Nanobody edits against a bacterial UPF0033 domain-containing protein

The nanobody covered a mostly helical surface of this bacterial UPF0033 domain-containing protein, where nonpolar side chains lay among acidic ones beside a proline-bearing loop. All structures and binding outcomes described here were computed, not measured.

Target sequence: MPDQRMIDARGAFCPQPLDELVAAISHADIGDVFEVLSSDKGATNDIPTWARKCGHELLGMEEVRGYWSIRVRKSK

Starting nanobody: QVQLVESGGGLVQPRGSLRLSCAASGFTSGILRVSWYRQAPGKEREMVSTISKVLDLINYSDSVKGRFTISRDNAKNTVYLHMNSLKPEDTAVYYCNAFLYGSNPWGQGTQVTVSS

Backbone model:
């Protein structure tokens, strides 16, 4: 069954939020969902760019007070 | 199972230059990011610069932008921090840190002292 995990990268600077997602997703099952929390707006460009390049699905991005929530599903 | 060794620290005059090296050994192919941090006496450790192989991203703290340059030599498994226009406030122990799945090792640190 797909799992959902949170990667809390608030307080970190880019590219740390992306790198944490890349490391976690490489050891996940296809269909697993990750929510990345980032205080650095750069993650809203980095993560979608990487997900598209690698064939993963961007499920959504949401600006929450003081940070962004970025959700990605492992597709490959 | 990744080890990091910093070198290149020392005593330098203001406006001088130094090059720090962070040499990696062990499972180096798994490293996604190498970062330089520094810690001055009485202060918290702070990020200085980072270089990631994911999308080839580089970042600098505001305090070093325009003065420091980070680079990577994959053949030598070494990341460099080129420090120019050094100021007394750059005095600190500089640490390199690597990020890989399940591991976040630190080097031992190298002292940089900018004299007055």
């Amino acid at each position: 069954m797909p799992d959902q995990r949170m990667i809390d990268a608030r307080g970190a600077f880019c590219p740390q939020p992306l790198d944490e997602l890349v490391a976690a997703i490489s050891h996940a099952d296809i269909g697993d969902v990750f929510e990345v929390l980032s205080s650095d707006k750069g993650a809203t460009n980095d993560i979608p760019t990487w997900a598209r390049k690698c064939g993963h699905e961007l499920l959504g991005m949401e600006e929450v007070r003081g940070y962004w929530s970025i959700r990605v599903r492992k597709s490959k | 199972q990744v080890q990091l060794v910093e070198s290149g620290g020392g005593l330098v005059q203001p406006r001088g230059s130094l090059r720090l090296s962070c040499a990696a050994s062990g499972f180096t192919s798994g490293i996604l990011r190498v970062s330089w941090y520094r810690q001055a006496p009485g202060k918290e450790r702070e990020m200085v610069s980072t270089i990631s192989k994911v999308l080839d991203l580089i970042n600098y703290s505001d305090s070093v932008k325009g003065r420091f340059t980070i680079s990577r030599d994959n053949a030598k498994n070494t990341v460099y921090l080129h420090m120019n226009s050094l100021k007394p406030e750059d005095t600190a122990v500089y640490y390199c840190n690597a990020f890989l799945y399940g591991s976040n090792p630190w080097g031992q640190g190298t002292q940089v002292t900018v004299s007055s």

Numbering runs sequentially along each chain, with no antibody scheme. At the start, the binder's CDR2 reached from the target's C14 and P15 to a helical patch around L18 and W50. CDR1 lay against Q16, D19, V22 and A23, while CDR3 extended along that helix to H27. Each mutant was made from the running best, initially the starting design, and compared with it.

1. S52Y with L57F was predicted to bind far more weakly. In CDR2, S52 had hydrogen-bonded to the target's D19 and touched P15, while L57 lay against P15 and D46. The mutant could not be placed reliably. Two aromatic rings may have crowded the proline, but their effects could not be separated.

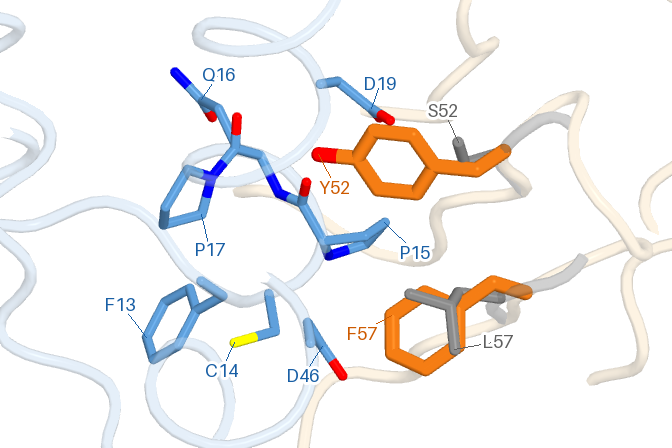
S52Y and L57F overlaid on the earlier pose near target P15, D19 and D46, with old side chains gray, new ones orange and target residues blue. Here and below, any dashes link polar atoms that lie close in one sampled model; the text goes by what most predictions agree on, which may be fewer bonds.

2. V54I was strongly disfavored by the calculation. This CDR2 valine had nestled among the target's L18, V22 and W50, and isoleucine gave no dependable pose. Since the edit preserved nonpolar character and added just one carbon, the site probably had little spare room.

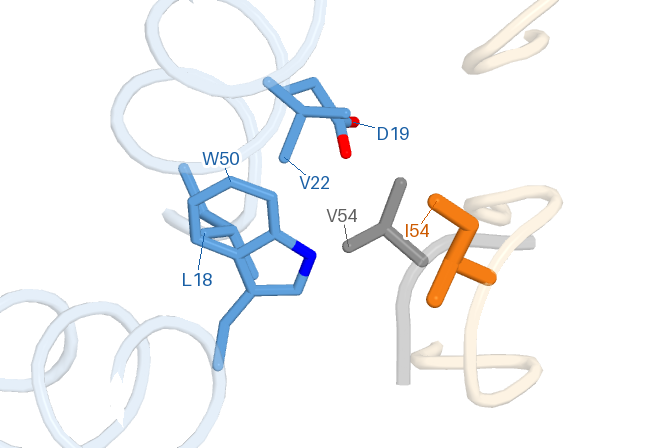
V54I superimposed on the earlier pose beside target L18, D19, V22 and W50.

3. For F99Y, in CDR3, the predicted effect was large and negative. The phenylalanine had rested across the target's D19, E20 and A23. With tyrosine the binding position became uncertain, perhaps because the added hydroxyl lacked space or a well-placed hydrogen-bond partner.

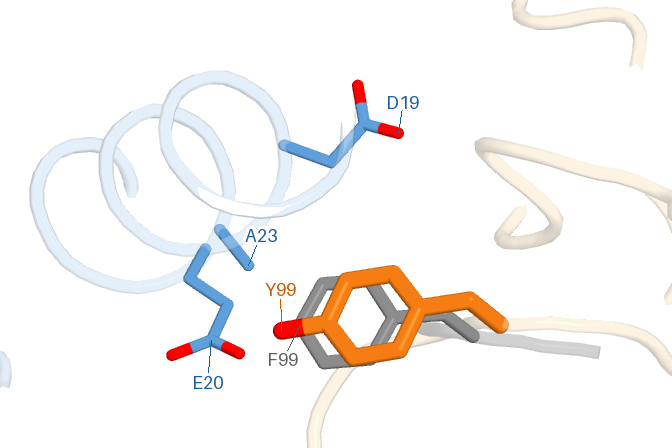
F99Y with target D19, E20 and A23.

4. L55H was predicted to weaken binding greatly. The CDR2 leucine had contacted the target's L18, D46, T49 and W50, and no credible complex emerged with histidine. A flat, polar ring was presumably a poor substitute for a branched hydrocarbon against leucine and tryptophan.

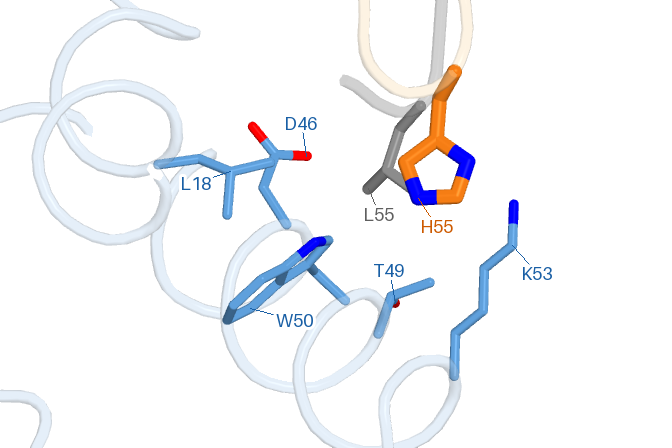
L55H laid onto the earlier pose among target L18, D46, T49, W50 and K53.

5. With L57P and Y101W, predicted binding was much weaker. L57 had met the target's P15 and D46, and Y101, in CDR3, had covered A23 and H27. The mutant's placement was unresolved. Proline could have distorted CDR2, or tryptophan could have been too broad for its site.

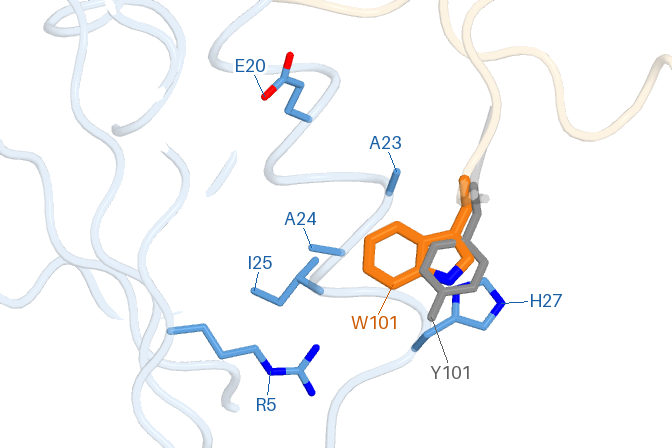
Y101W overlaid on the earlier pose near target E20, A23, A24 and H27.

6. The calculation heavily disfavored V54I combined with Y101T, and offered no trustworthy pose. Threonine would probably be too short to span the target's A23 and H27 as tyrosine had. However, V54I had been very damaging alone, so this mutant revealed little about position 101.

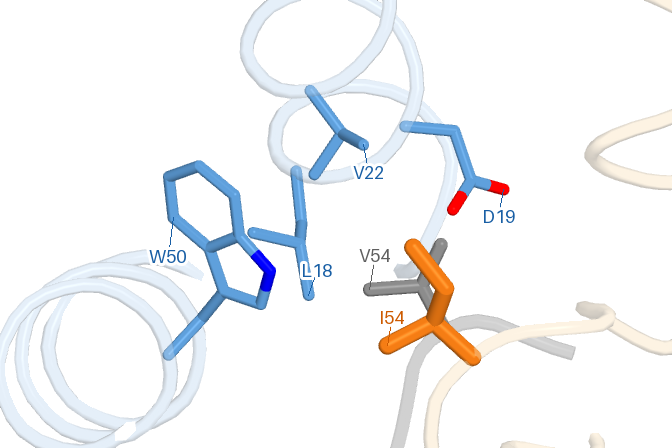
V54I on the earlier pose, with target L18, D19, V22 and W50.

7. Y101R alone was predicted to bind far more weakly. It left the complex poorly defined, suggesting that a flexible, charged chain could not replace the ring lying on the target's A23 and H27.

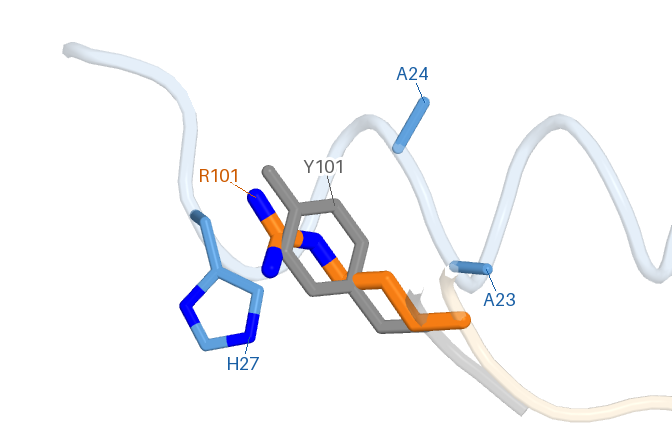
Y101R beside target A23, A24 and H27.

8. R33L with N59R was predicted to strengthen binding, and became the running best. In CDR1, R33 had touched the target's Q16 and formed a salt bridge with D19. Leucine gave up that bridge but contacted P15, Q16 and D19. In CDR2, N59 had hydrogen-bonded to the backbone of C14, whereas arginine simply leaned on that residue. The binder's L32 and V54 also gained contact with D19, while S52 lost touch with P15. Added nonpolar packing may have outweighed the lost polar bonds, though neither edit could be credited separately.

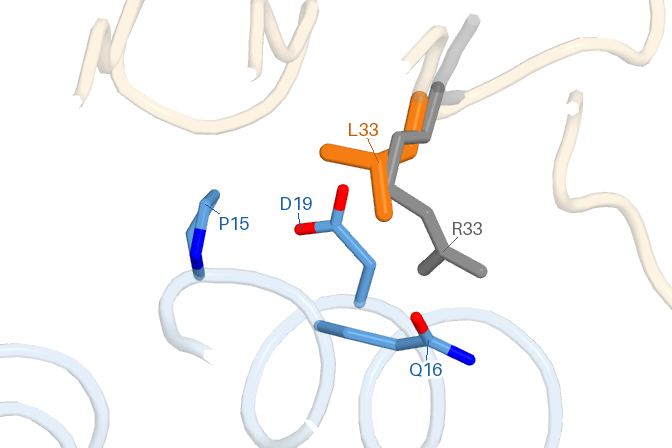
R33L against target P15, Q16 and D19.

9. Predicted binding was weaker with Y101Q. Glutamine still touched the target's A23 but lost the contact that tyrosine had made with H27. Together with the arginine result, this suggested that the aromatic ring was useful for covering both residues.

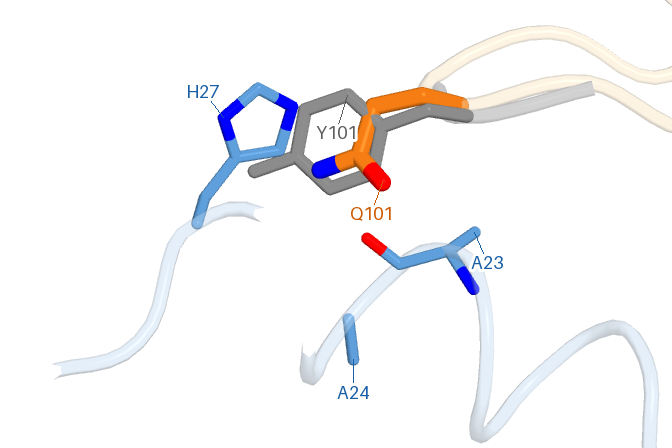
Y101Q near target A23, A24 and H27.

10. S52F had a strongly negative predicted effect and produced no reliable pose. Phenylalanine could not supply the serine's hydrogen bond to the target's D19, and it needed much more room. Like the first mutant, this pointed to a need for a small polar side chain here.

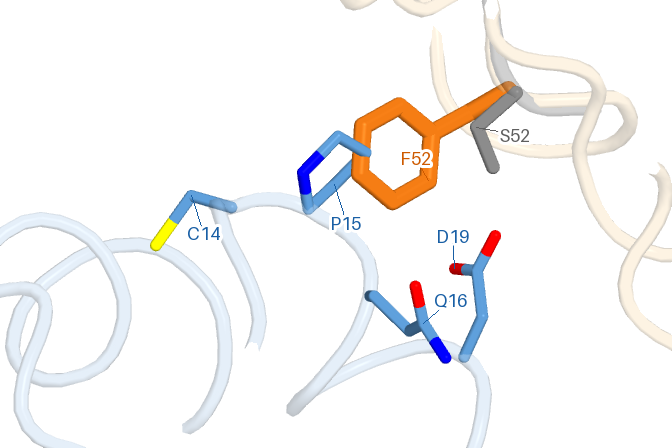
S52F superimposed on the earlier pose near target C14, P15, Q16 and D19.

11. V54L plus R59L was predicted to weaken binding sharply. V54 had been surrounded by the target's L18, D19, V22 and W50, and R59 had rested on C14. No convincing arrangement was found for the mutant. Crowding at 54 would agree with the isoleucine result, but losing the arginine could also have contributed.

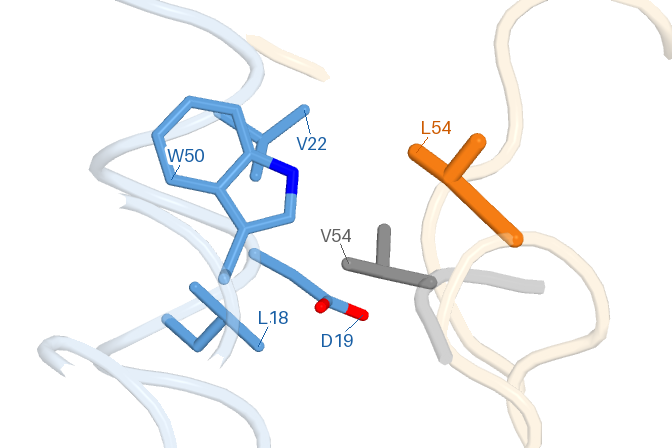
V54L overlaid on the earlier pose among target L18, D19, V22 and W50.

12. L55G with S103Q was strongly disfavored by the calculation, and its position on the target was unclear. Glycine removed the side chain that had covered the target's L18, T49 and W50. S103, in CDR3, had made no lasting contact, so the missing leucine was the likelier cause.

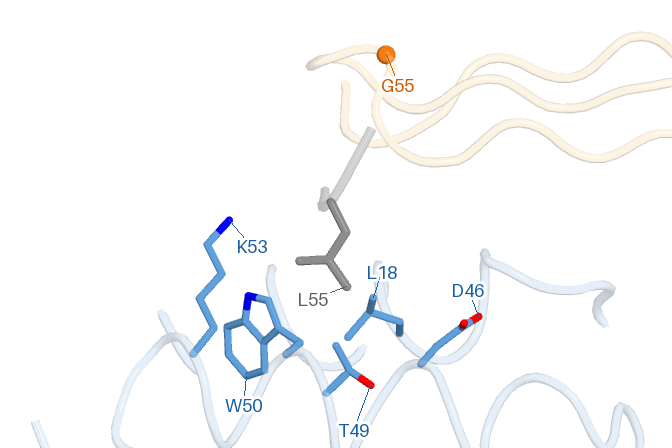
L55G on the earlier pose, facing target L18, T49 and W50.

13. The mutant carrying L55I and F99Y was predicted to bind much more weakly, with no dependable pose. Isoleucine moved the branch of the side chain facing the target's L18, T49 and W50, which might have spoiled the fit. Yet F99Y, over D19, E20 and A23, had already been very costly alone, leaving isoleucine's effect unknown.

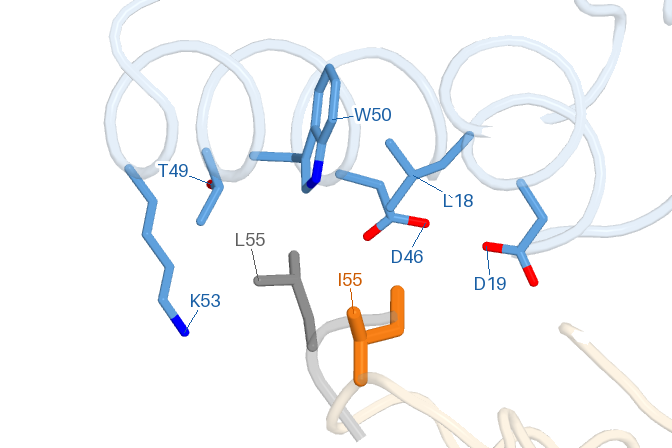
L55I laid onto the earlier pose near target L18, T49 and W50.

14. For L55F with R59N, the predicted effect was steeply negative. One edit put a ring where leucine had met the target's L18, T49 and W50, and the other restored the original asparagine beside C14. The mutant could not be positioned with confidence, and either change might have been responsible.

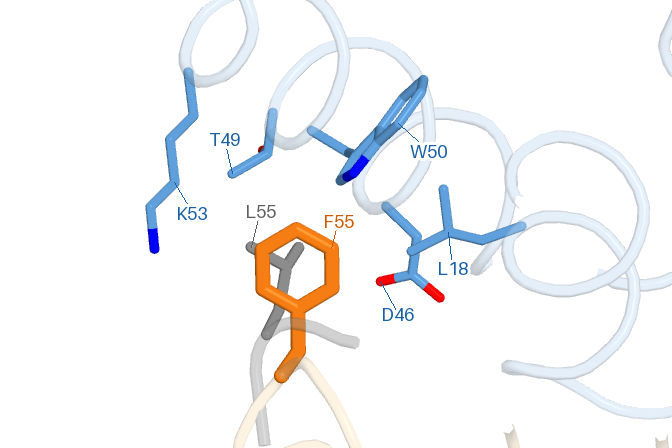
L55F from the double mutant, overlaid on the earlier pose beside target L18, T49 and W50.

15. L55F by itself was also predicted to weaken binding greatly, again without a settled pose. It was therefore enough to account for the previous result. As both histidine and phenylalanine were disfavored, the patch at the target's L18, T49 and W50 seemed to require leucine's shape as well as its nonpolar character.

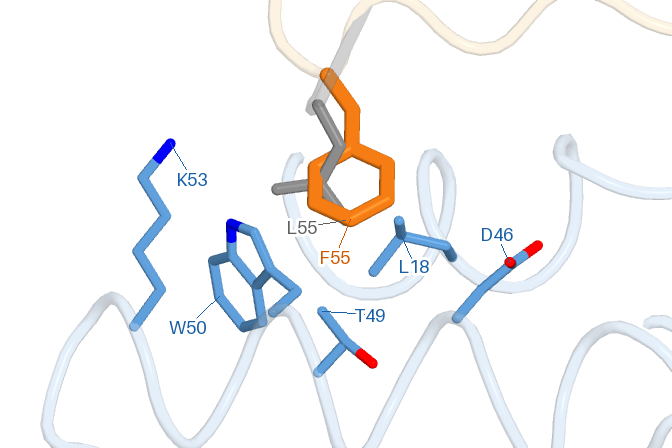
L55F alone, superimposed on the earlier pose with target L18, T49 and W50.

16. T50M was predicted to bind far more tightly, and became the running best. This CDR2 threonine had touched only the target's P15, whereas methionine reached F13 as well. The binder's S52 regained contact with P15, and R59 exchanged its packing on C14 for a hydrogen bond to that residue's backbone. The longer, flexible, nonpolar side chain probably filled space beside the target loop and helped seat its neighbors.

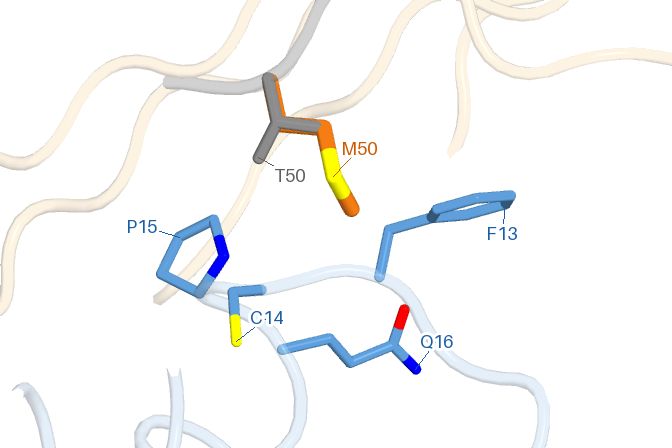
T50M beside target F13, C14, P15 and Q16.

17. With R59N, predicted binding was far weaker and the pose uncertain. In the running best, R59 both hydrogen-bonded to the target's C14 backbone and formed a salt bridge with D40. Asparagine had made that backbone bond in the starting design, but it is shorter and uncharged. Arginine's reach and charge therefore appeared important, at least alongside L33 and M50.

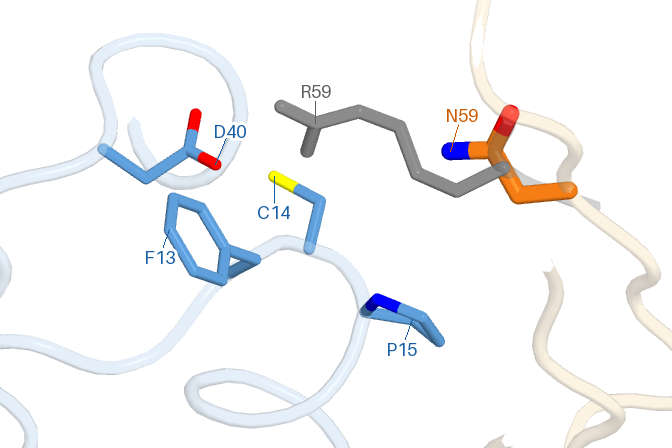
R59N near target F13, C14, P15 and D40.

18. L33D with L57M was heavily disfavored by the calculation. L33 had contacted the target's P15 and Q16. Aspartate kept P15 but brought its negative charge close to D19, while M57 lost the P15 contact that leucine had held. The binder shifted, and its L32 came away from D19, V22 and A23. New contacts from its Y37 to F13 and L55 to D46, and a salt bridge from R59 to D46, evidently did not compensate. Charge repulsion was a plausible cause, although neither edit was tested alone.

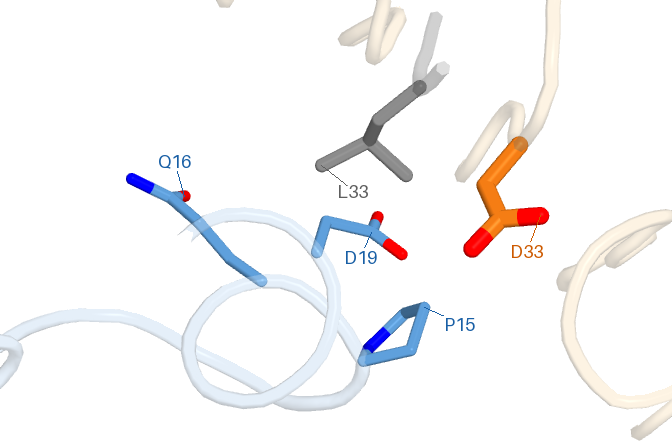
L33D with target P15, Q16 and D19.

The best design overall was mutant 16, carrying R33L, T50M and N59R. It was predicted to bind far more tightly than the starting nanobody, with a confidently modelled interface in which the framework residue M47 also touched the target's F13.

Final nanobody: QVQLVESGGGLVQPRGSLRLSCAASGFTSGILLVSWYRQAPGKEREMVSMISKVLDLIRYSDSVKGRFTISRDNAKNTVYLHMNSLKPEDTAVYYCNAFLYGSNPWGQGTQVTVSS

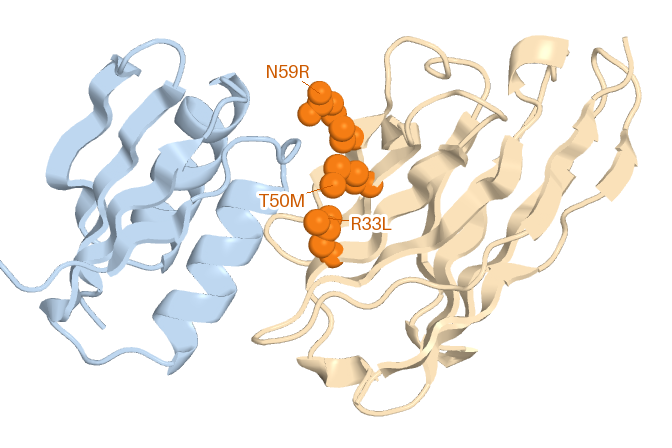
The final complex, with the target pale blue, the binder pale orange and side chains that differ from the start as orange spheres.

On this target, the predictions favored nonpolar cover for the F13 and P15 loop, with methionine at binder position 50 giving the clearest gain. Leucines at 33 and 57 also lay on P15, though their individual contributions were never isolated. Two polar anchors accompanied this packing: a small serine at 52 bonded to the target's D19, and a long, positive arginine at 59 reaching the C14 backbone and D40.

Along the helices, the predictions favored keeping valine at 54 and leucine at 55 against the target's L18 and W50, phenylalanine at 99 over D19, E20 and A23, and tyrosine at 101 across A23 and H27. The binder's L32, never edited, covered V22 and A23. The calculations argued against extra bulk at 52 or 54, rings at 55, a hydroxyl on the ring at 99, arginine or glutamine at 101, a return to asparagine at 59 and, less certainly, a negative charge at 33 next to the target's D19.